# Mutating an antibody Fv against TBC1D23

Target, TBC1 domain family member 23 (TBC1D23) from Gallus gallus: QLPADLRAKVWKIALNVVGKGDSLASWDGCLDLPEQSIIHKDCQELIDRLSVPEDEKSVLLLDIESVITFYCKSRNVKYSSCLGWIHLLRPLVHLRLPRSDLYNCFYAIMNKYIPRDCFLKGRPFHLFRLLLQYHEPELCSFLDTKKMTPDSYALNWLGSLFSYYCSTEVTQAIWDGYLQQA

Starting antibody Fv: VH: EVQLVQSGAEVKKPGESLKISCKGSGYSFTTYWIGWVRQMPGKGLEWMGMIYPNDEVEQYSPSFQGQVTISADKSITTAYLQWSSLKASDTAMYYCARLDYGEYGWFDPWGQGTLVTVSS VL: DIVMTQTPLSSPVTLGQPASISCRSSQSLVYHHGNTYLSWLQQRPGQPPRLLIYKISNRFSGVPDRFSGSGAGTDFTLKISRVEAEDVGVYYCMQATHFPLTFGGGTKVEIK

Predicted structure:
């Protein structure tokens, strides 16, 4: 298990973002997407659940909202709460990263590990079940006896890189191993 | 030895397309930006834009946005600068350079340059 | 865009004498946490640019100690303590603190 400050360095190396710099420097700073109120609400809900000092919450809220807003603008993607991005950001936010590192890590995770279409019929979920069968056969058999298909239990997991159903601590432990494999 | 080697000089006519290349070697290609810099004859240096090959993020100077396309193929450690329709005013020397944007803010090394001449 | 203004435009110098090149930015180049991403480049005739100085005053590997950089905020200086024949060329300042990245207009150093 990694100490928190070492974890930030290890993840930045594994995600190949150490030399990337401030990607948000090119942004005009405007929080003016049509869906901006939805982004703000989701970010506020994330911040409200964090165990951080109150004086840090307003800065962190602006950072997270800026990260999501700039990502949507730069990728021409419409934000939706069901995409699970808040769950992807949660483990990163707990590292206390500067905004530039937060964005770069988020972008790298989205680009490398999150399927562009998490709703593709069967293919990534079928592969997920095969890997689960290989590594956790008893759990896989249990899910099969409950008639749970891969898309019913894996959708939020794959879309959030396993964060959706896990505490921050568990998610960070999973990411410690998973990110270094690539 | 860290090197950037660019494709050879080009002579083109207005309206033609062009893609020039910049191949990096001797370093981890995906952990640095590759920037493109224009130098018009007898003039100074102008930053055109850059790409981060790891995730293919592109950033363009506002002066060049929409006029060129920057891309990379990390499997062959090569970056590209591309025009869909050249103009005579595109006649210039074009350099690629490796940028450490995160720590030092420097360009090093530089490619040898690709002279592009666009004339009727 | 950050404008980088260099003076002089041309600096004819007697061999062995000092040269001093000024670069002024239209805004402070101090970034968050105190770093200033101001570099100096040398372009010899017919050659690509070459990095000399980074972060105001740090000499890049292989750069002779006759080159030195100084300055703060918006005002920066490159000095060559004793100009040699190989120092002929155009010198550019460049900033990477702000987007977009911008170069100064260049200063031509030549031997009288």
């Amino acid at each position: 298990q990694l100490p928190a400050d070492l974890r930030a360095k290890v993840w930045k190396i594994a995600l190949n973002v150490v030399g990337k710099g401030d990607s948000l420097a090119s942004w005009d700073g405007c929080l003016d997407l049509p869906e901006q109120s939805i982004i703000h609400k989701d970010c506020q809900e994330l911040i409200d659940r964090l165990s951080v000092p109150e004086d840090e919450k307003s800065v962190l809220l602006l950072d997270i909202e800026s990260v999501i807003t700039f990502y949507c603008k730069s990728r021409n993607v419409k934000y939706s709460s069901c995409l699970g991005w808040i769950h992807l950001l949660r483990p990163l936010v707990h590292l206390r990263l500067p905004r530039s590192d937060l964005y770069n890590c988020f972008y790298a995770i989205m680009n490398k590990y999150i399927p562009r279409d998490c709703f593709l019929k069967g293919r990534p979920f079928h592969l997920f079940r095969l890997l689960l069968q290989y590594h956790e056969p008893e759990l896989c058999s249990f899910l099969d006896t409950k008639k749970m298909t891969p898309d019913s239990y894996a959708l939020n997991w794959l879309g959030s890189l396993f964060s959706y159903y896990c505490s921050t601590e568990v998610t960070q432990a999973i990411w410690d191993g998973y990110l270094q494999q690539a | 030895e860290v090197q950037l080697v660019q494709s050879g000089a080009e002579v083109k006519k207005p309206g033609e397309s062009l893609k020039i290349s910049c191949k990096g070697s001797g370093y981890s290609f995906t952990t640095y930006w590759i920037g493109w810099v224009r130098q018009m004859p007898g003039k100074g240096l102008e930053w055109m834009g850059m790409i981060y090959p790891n995730d293919e993020v592109e950033q363009y100077s506002p002066s060049f946005q929409g006029q060129v396309t920057i891309s990379a193929d990390k499997s062959i450690t090569t970056a590209y600068l591309q025009w869909s329709s050249l103009k005579a005013s595109d006649t210039a020397m074009y350099y690629c350079a490796r940028l450490d944007y995160g720590e030092y803010g420097w360009f090093d090394p530089w490619g040898q340059g690709t002279l592009v001449t666009v004339s009727s | 865009d950050i404008v980088m203004t260099q003076t002089p435009l041309s600096s004819p110098v007697t061999l062995g004498q000092p040269a001093s090149i000024s670069c002024r930015s239209s805004q402070s180049l101090v970034y968050h946490h105190g770093n200033t991403y101001l570099s100096w480049l040398q372009q010899r005739p017919g050659q690509p640019p070459r990095l000399l100085i980074y972060k105001i005053s740090n000499r890049f590997s292989g750069v002779p100690d006759r080159f030195s950089g100084s300055g703060a905020g918006t005002d920066f200086t490159l000095k060559i303590s004793r100009v040699e024949a190989e120092d002929v060329g155009v010198y550019y300042c460049m900033q990477a603190t702000h987007f977009p990245l911008t170069f100064g207009g260049g200063t031509k150093v030549e031997i009288k």

The site centres on a target loop running from Asn16 to Asp22, with helical residues alongside. The antibody's heavy chain (HC) gathers around target Asn16, Gly19 and Lys20, while its light chain (LC) meets Asp22, Ala25 and Ser26. Antibody residues are labelled HC or LC and numbered sequentially along each chain. All structures and outcomes here are model predictions, so experiments might show different effects on binding.

## Step 1: HC Y101F + LC Y31S

Replacing these two tyrosines gives a large predicted loss. In the starting design, HC Tyr101 rests against target Lys20 and Gly21, and LC Tyr31 both touches and hydrogen-bonds to target Asp22. The variant cannot be placed reliably on the target, and neither mutation can be blamed alone. Both are dropped.

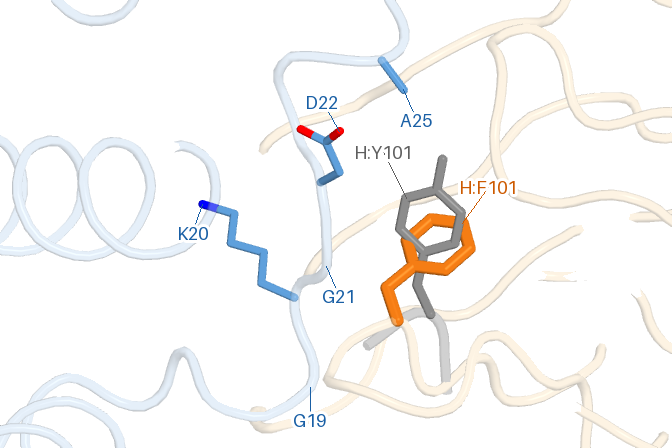
HC Y101F near target Gly19, Lys20, Gly21, Asp22 and Ala25, with the old side chain gray, the new one orange and the target residues blue. Each close-up shows one of several predicted models, with close polar atoms joined by dashes; the description keeps to bonds found in a majority of the models.

## Step 2: HC E103L + LC F99I

This pair ranks far lower than the starting design and is set aside. HC Glu103 has no steady partner beforehand, whereas the ring of LC Phe99 lies against target Ala25 and Ser26. Losing that flat surface may matter, but the new binding geometry is uncertain and the two effects cannot be separated.

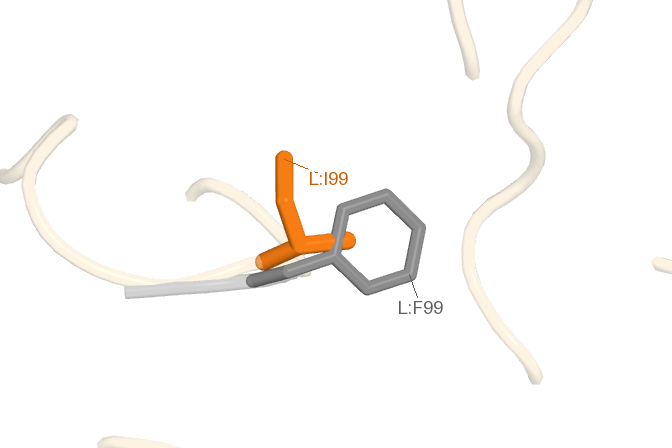
LC F99I, with the old binder overlaid on the new pose.

## Step 3: HC T30E + LC Y31F

Together, these mutations leave the ranking about the same. HC Glu30 and LC Phe31 only graze target Asn16 and Asp22, respectively, where their predecessors form hydrogen bonds. Meanwhile, HC Asn54 leaves target Asn16 and bonds to Lys112, which may offset part of the cost. The starting design stays.

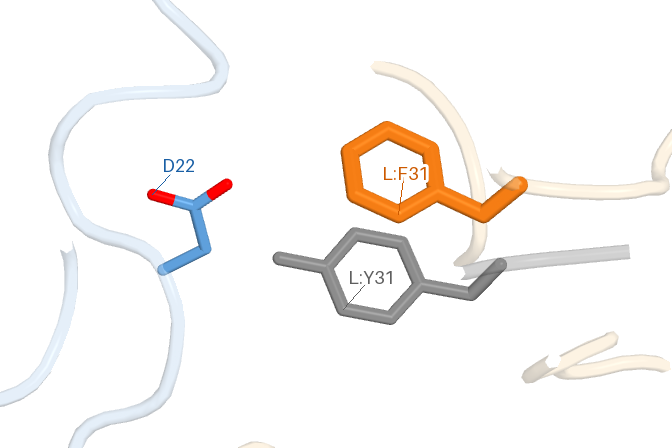
LC Y31F beside target Asp22.

## Step 4: LC Y31H + LC H33E

The predicted effect of this pair in CDR-L1 is strongly positive. LC His31 preserves the tyrosine's hydrogen bond and packing with target Asp22. LC Glu33 accepts a hydrogen bond from target Ser100, where the histidine has no lasting contact, and HC Tyr52 gains packing against target Gly19. The added polar anchor is a plausible cause, though this step does not isolate it. Both mutations are carried forward.

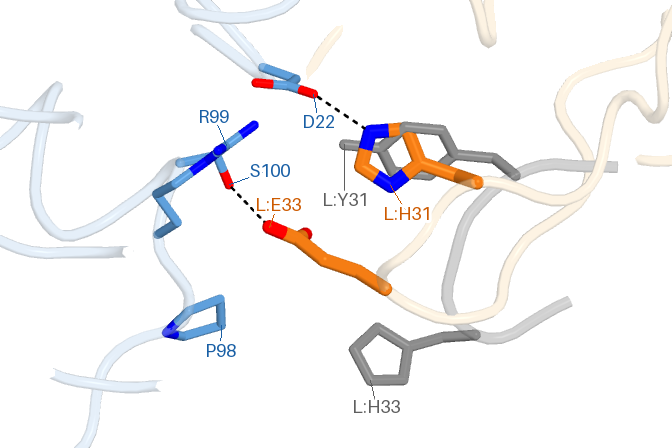
LC Y31H + LC H33E with target Asp22, Pro98, Arg99 and Ser100.

## Step 5: HC D55Y

Tyrosine at HC position 55 ranks far lower than the best design so far. HC Asp55 forms a salt bridge with target Lys20 and sits against target Tyr107. A bulky, neutral ring cannot supply that charge pairing, which may be why no dependable complex emerges. The aspartate is retained.

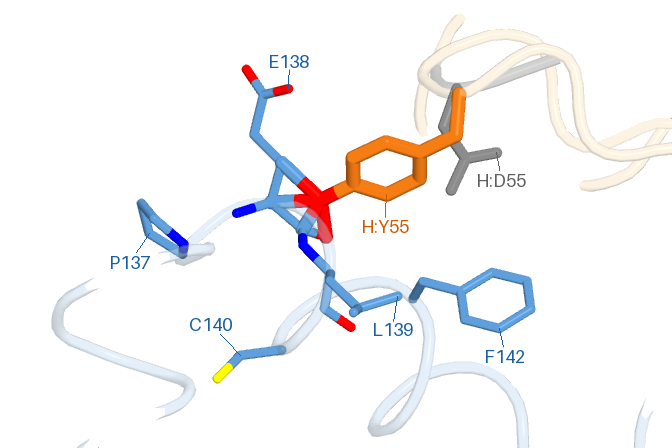
HC D55Y, with the old binder overlaid on the new pose, near target Pro137, Glu138, Leu139, Cys140 and Phe142.

## Step 6: HC T31G

Removing this side chain makes no appreciable predicted difference. HC Thr31 packs against target Asn16, while glycine only brushes Asn16 and Gly19. The threonine's packing therefore seems to contribute little, but with no gain the mutation is not kept.

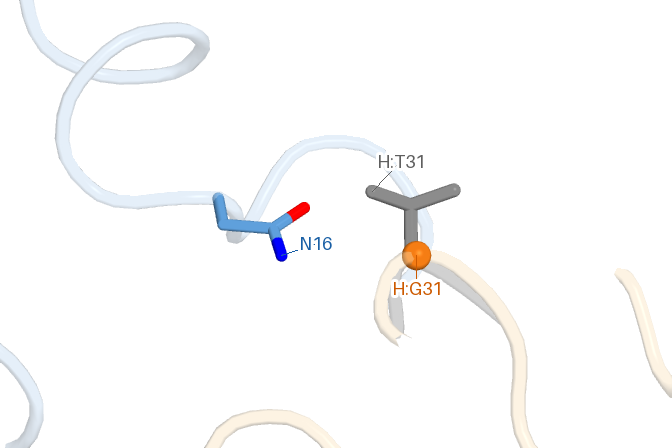
HC T31G beside target Asn16.

## Step 7: HC D55R + LC E33H

A large predicted loss follows from this pair, and neither mutation is kept. Arginine puts a positive charge where HC Asp55 pairs with target Lys20, and restoring LC His33 removes the glutamate that bonds to target Ser100. Either could hurt, in line with steps 4 and 5, but the variant's placement is too uncertain for its contacts to be read.

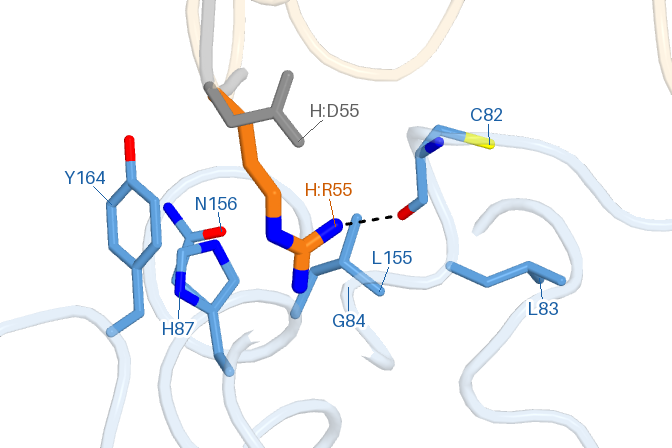
HC D55R, with the old binder overlaid on the new pose, among target residues including Cys82, His87, Leu155 and Tyr164.

## Step 8: HC T31A

Alanine ranks about level with the best design so far. Like glycine, it makes only glancing contact with target Asn16 and Gly19, and HC Tyr52 also slips away from Gly19. The position again appears tolerant of a smaller residue, and HC Thr31 stays.

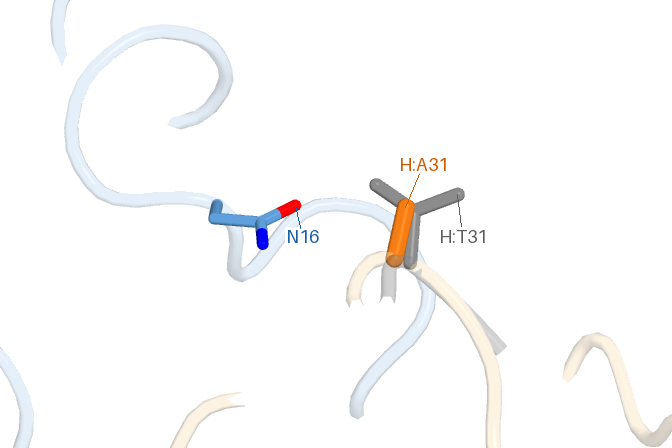
HC T31A beside target Asn16.

## Step 9: HC T31S

Serine brings a slight predicted gain and is carried forward. HC Ser31 hydrogen-bonds to target Asn16 in place of the threonine's packing, although HC Tyr52 loses its contact with target Gly19. Glycine and alanine give no benefit, so the hydroxyl is a likelier explanation than small size. Without threonine's methyl group, it may turn toward the amide more easily.

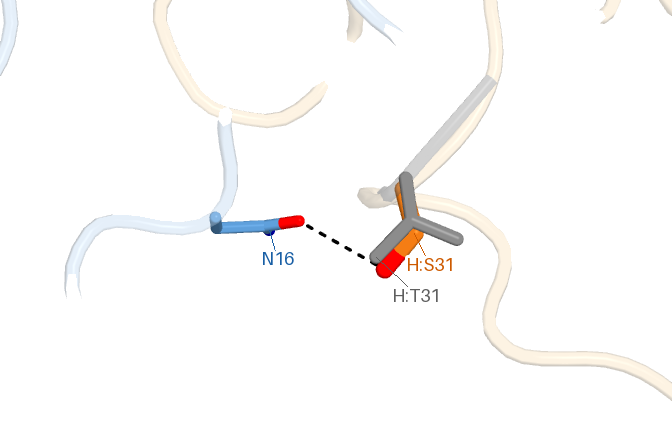
HC T31S beside target Asn16.

## Step 10: LC H32F

The predicted effect of phenylalanine here is strongly negative. LC His32 only skims target Asp22 and Arg99, whereas the new ring packs against Arg99. Elsewhere, HC Tyr52 regains target Gly19, but hydrogen bonds disappear between HC Thr30 and target Asn16, HC Gln59 and target Ser23, and HC Tyr101 and target Gly19. Accommodating the ring may shift the heavy chain's fit. The mutation is dropped.

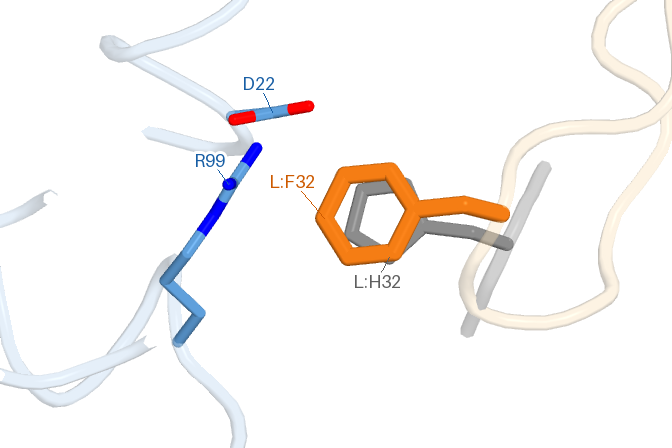
LC H32F with target Asp22 and Arg99.

## Step 11: HC Y101E

With glutamate at this CDR-H3 position, the design ranks far lower. HC Tyr101 covers target Lys20 and Gly21 and makes a backbone hydrogen bond to Gly19. An acid might seem a good partner for the lysine, yet the variant finds no well-defined position. The broad tyrosine side chain probably suits this loop better, and it is retained.

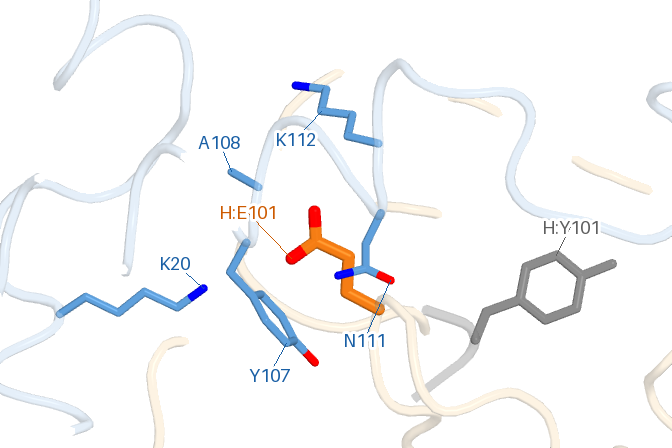
HC Y101E, with the old binder overlaid on the new pose, near target Lys20, Tyr107, Ala108, Asn111 and Lys112.

## Step 12: LC H32R

Arginine yields a clear predicted gain and joins the best design so far. Reaching farther than histidine, LC Arg32 forms a salt bridge with target Asp63 and lies against target Arg99 despite their like charges. HC Tyr52 gains a hydrogen bond to target Asn16 as HC Thr30 loses one. HC Asp55 also parts from target Tyr107, and HC Gln59 from target Ser23. Since phenylalanine packs against Arg99 too, the salt bridge is the likelier source of the benefit.

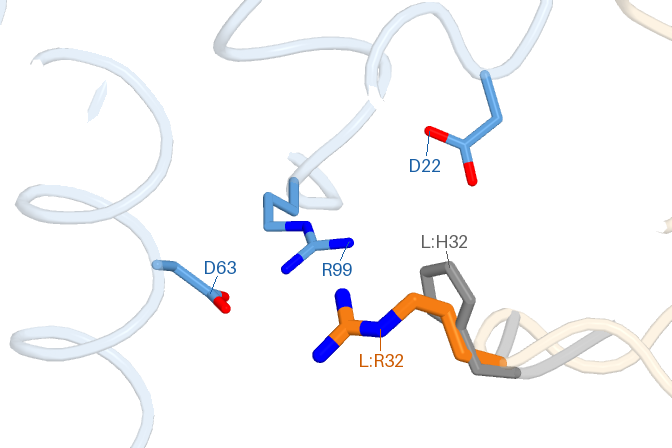
LC H32R with target Asp22, Asp63 and Arg99.

## Step 13: HC G102H

Histidine in place of glycine produces a predicted loss. HC His102 packs against target Val18, and other HC residues gain contact with target Gly19 and Tyr107, but the glycine's backbone hydrogen bond to Gly19 is gone. Glycine probably permits a close backbone approach that is worth more than the added packing, and it stays.

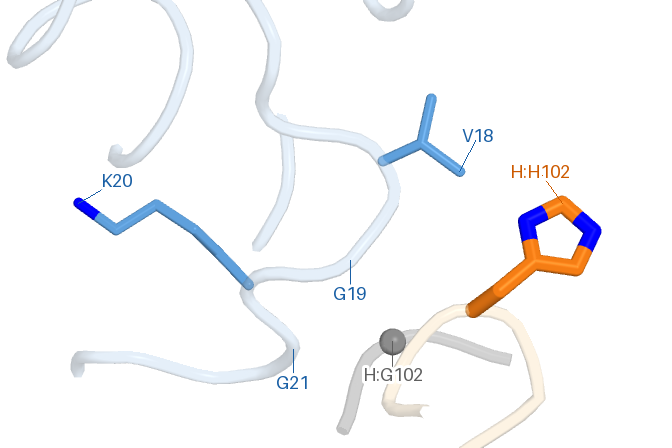
HC G102H with target Val18, Gly19, Lys20 and Gly21.

## Step 14: HC N54S

The ranking is essentially unchanged by serine. Like the asparagine, HC Ser54 hydrogen-bonds to target Asn16 and packs against it. Among nearby adjustments, HC Thr30 regains a bond to Asn16 while HC Tyr52 loses one. One small polar residue appears to stand in for another, and the mutation is not adopted.

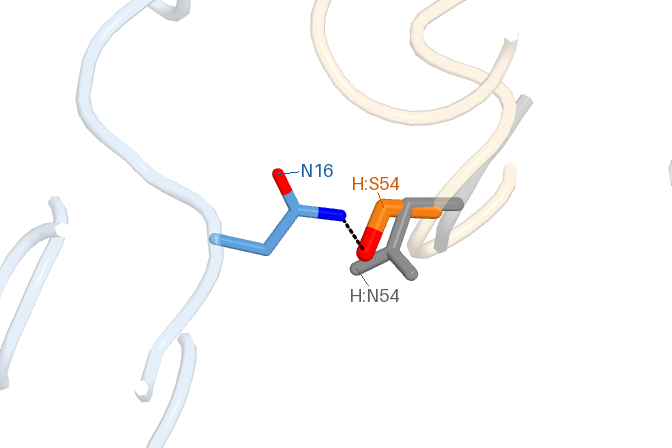
HC N54S beside target Asn16.

## Step 15: HC N54L

Leucine ranks lower than the best design so far and is discarded. It still touches target Asn16, but its side chain cannot form a hydrogen bond. HC Thr30 and HC Tyr52 also lose bonds to Asn16, and target Gly19 exchanges its backbone partner HC Gly102 for HC Ser31. A hydrophobic group seems to unsettle this polar network.

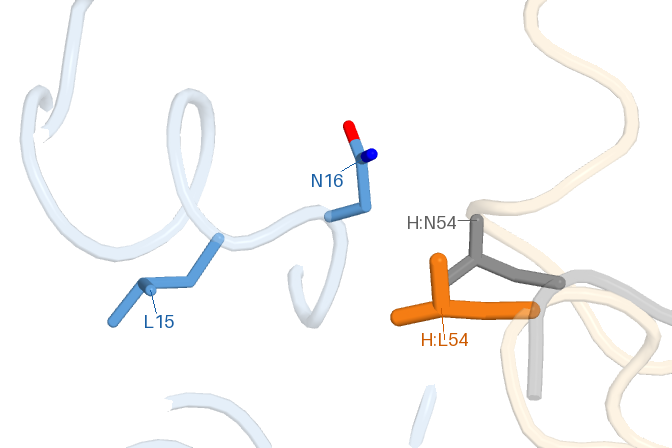
HC N54L with target Leu15 and Asn16.

## Step 16: HC N54D

Aspartate has a slightly positive predicted effect and is kept. HC Asp54 preserves the hydrogen bond to target Asn16 and adds a salt bridge to target Lys112. HC Asp55 and HC Glu103 gain packing against target Tyr107 and Val18, respectively, while HC Tyr52 loses a bond to Asn16. Aspartate is close to asparagine in shape, so its charge probably explains the small advantage.

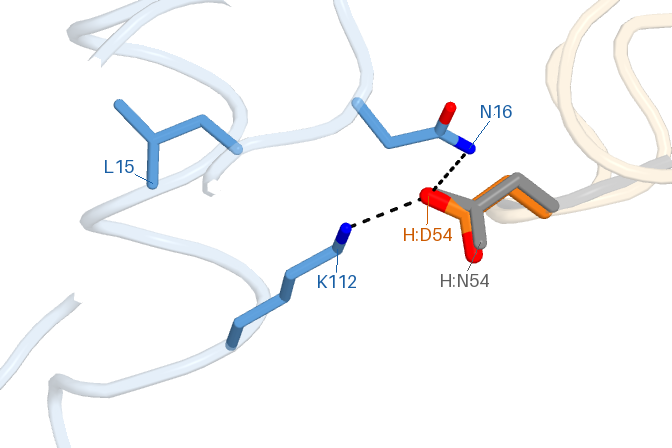
HC N54D with target Leu15, Asn16 and Lys112.

## The resulting design

The best design overall carries HC T31S + HC N54D + LC Y31H + LC H32R + LC H33E. It ranks far higher than the start, and its interface is predicted with confidence.

Final sequence: VH: EVQLVQSGAEVKKPGESLKISCKGSGYSFTSYWIGWVRQMPGKGLEWMGMIYPDDEVEQYSPSFQGQVTISADKSITTAYLQWSSLKASDTAMYYCARLDYGEYGWFDPWGQGTLVTVSS VL: DIVMTQTPLSSPVTLGQPASISCRSSQSLVHREGNTYLSWLQQRPGQPPRLLIYKISNRFSGVPDRFSGSGAGTDFTLKISRVEAEDVGVYYCMQATHFPLTFGGGTKVEIK

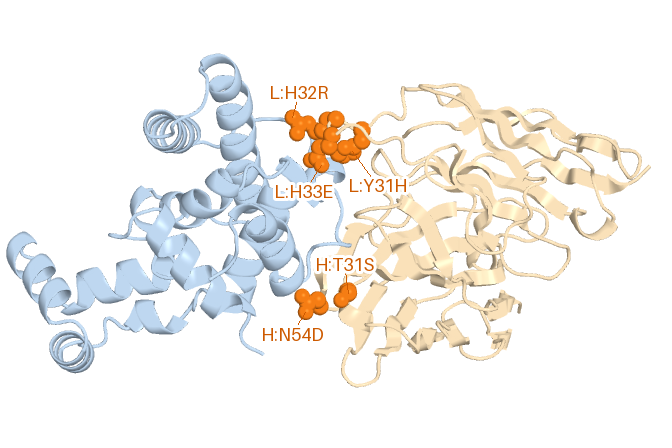
The whole final complex, with the target pale blue, the binder pale orange and the side chains that differ from the start as orange spheres.

## What this target wants from a binder

The predictions favor a close, polar fit around the target loop. Target Asn16 is best served by small hydrogen-bonding residues, HC Ser31 and HC Asp54, the latter also pairing with target Lys112. Target Lys20 sits among the aromatic HC Trp33, HC Tyr52 and HC Tyr101, with HC Asp55 balancing its charge. HC Gly102 supports backbone pairing with target Gly19.

On the light chain, the predictions favor LC His31 as a hydrogen-bond partner for target Asp22, the long, positive LC Arg32 for target Asp63, and the acceptor LC Glu33 for target Ser100 and the adjoining backbone. LC Phe99 supplies a ring against target Ala25 and Ser26, though its contribution is never tested alone.

The predictions argue against removing the acid at HC 55, placing one at HC 101, adding bulk at HC 102, or putting hydrophobic side chains at HC 54 and LC 32. At this site, extra packing tends to rank lower when it costs hydrogen bonds to the target loop.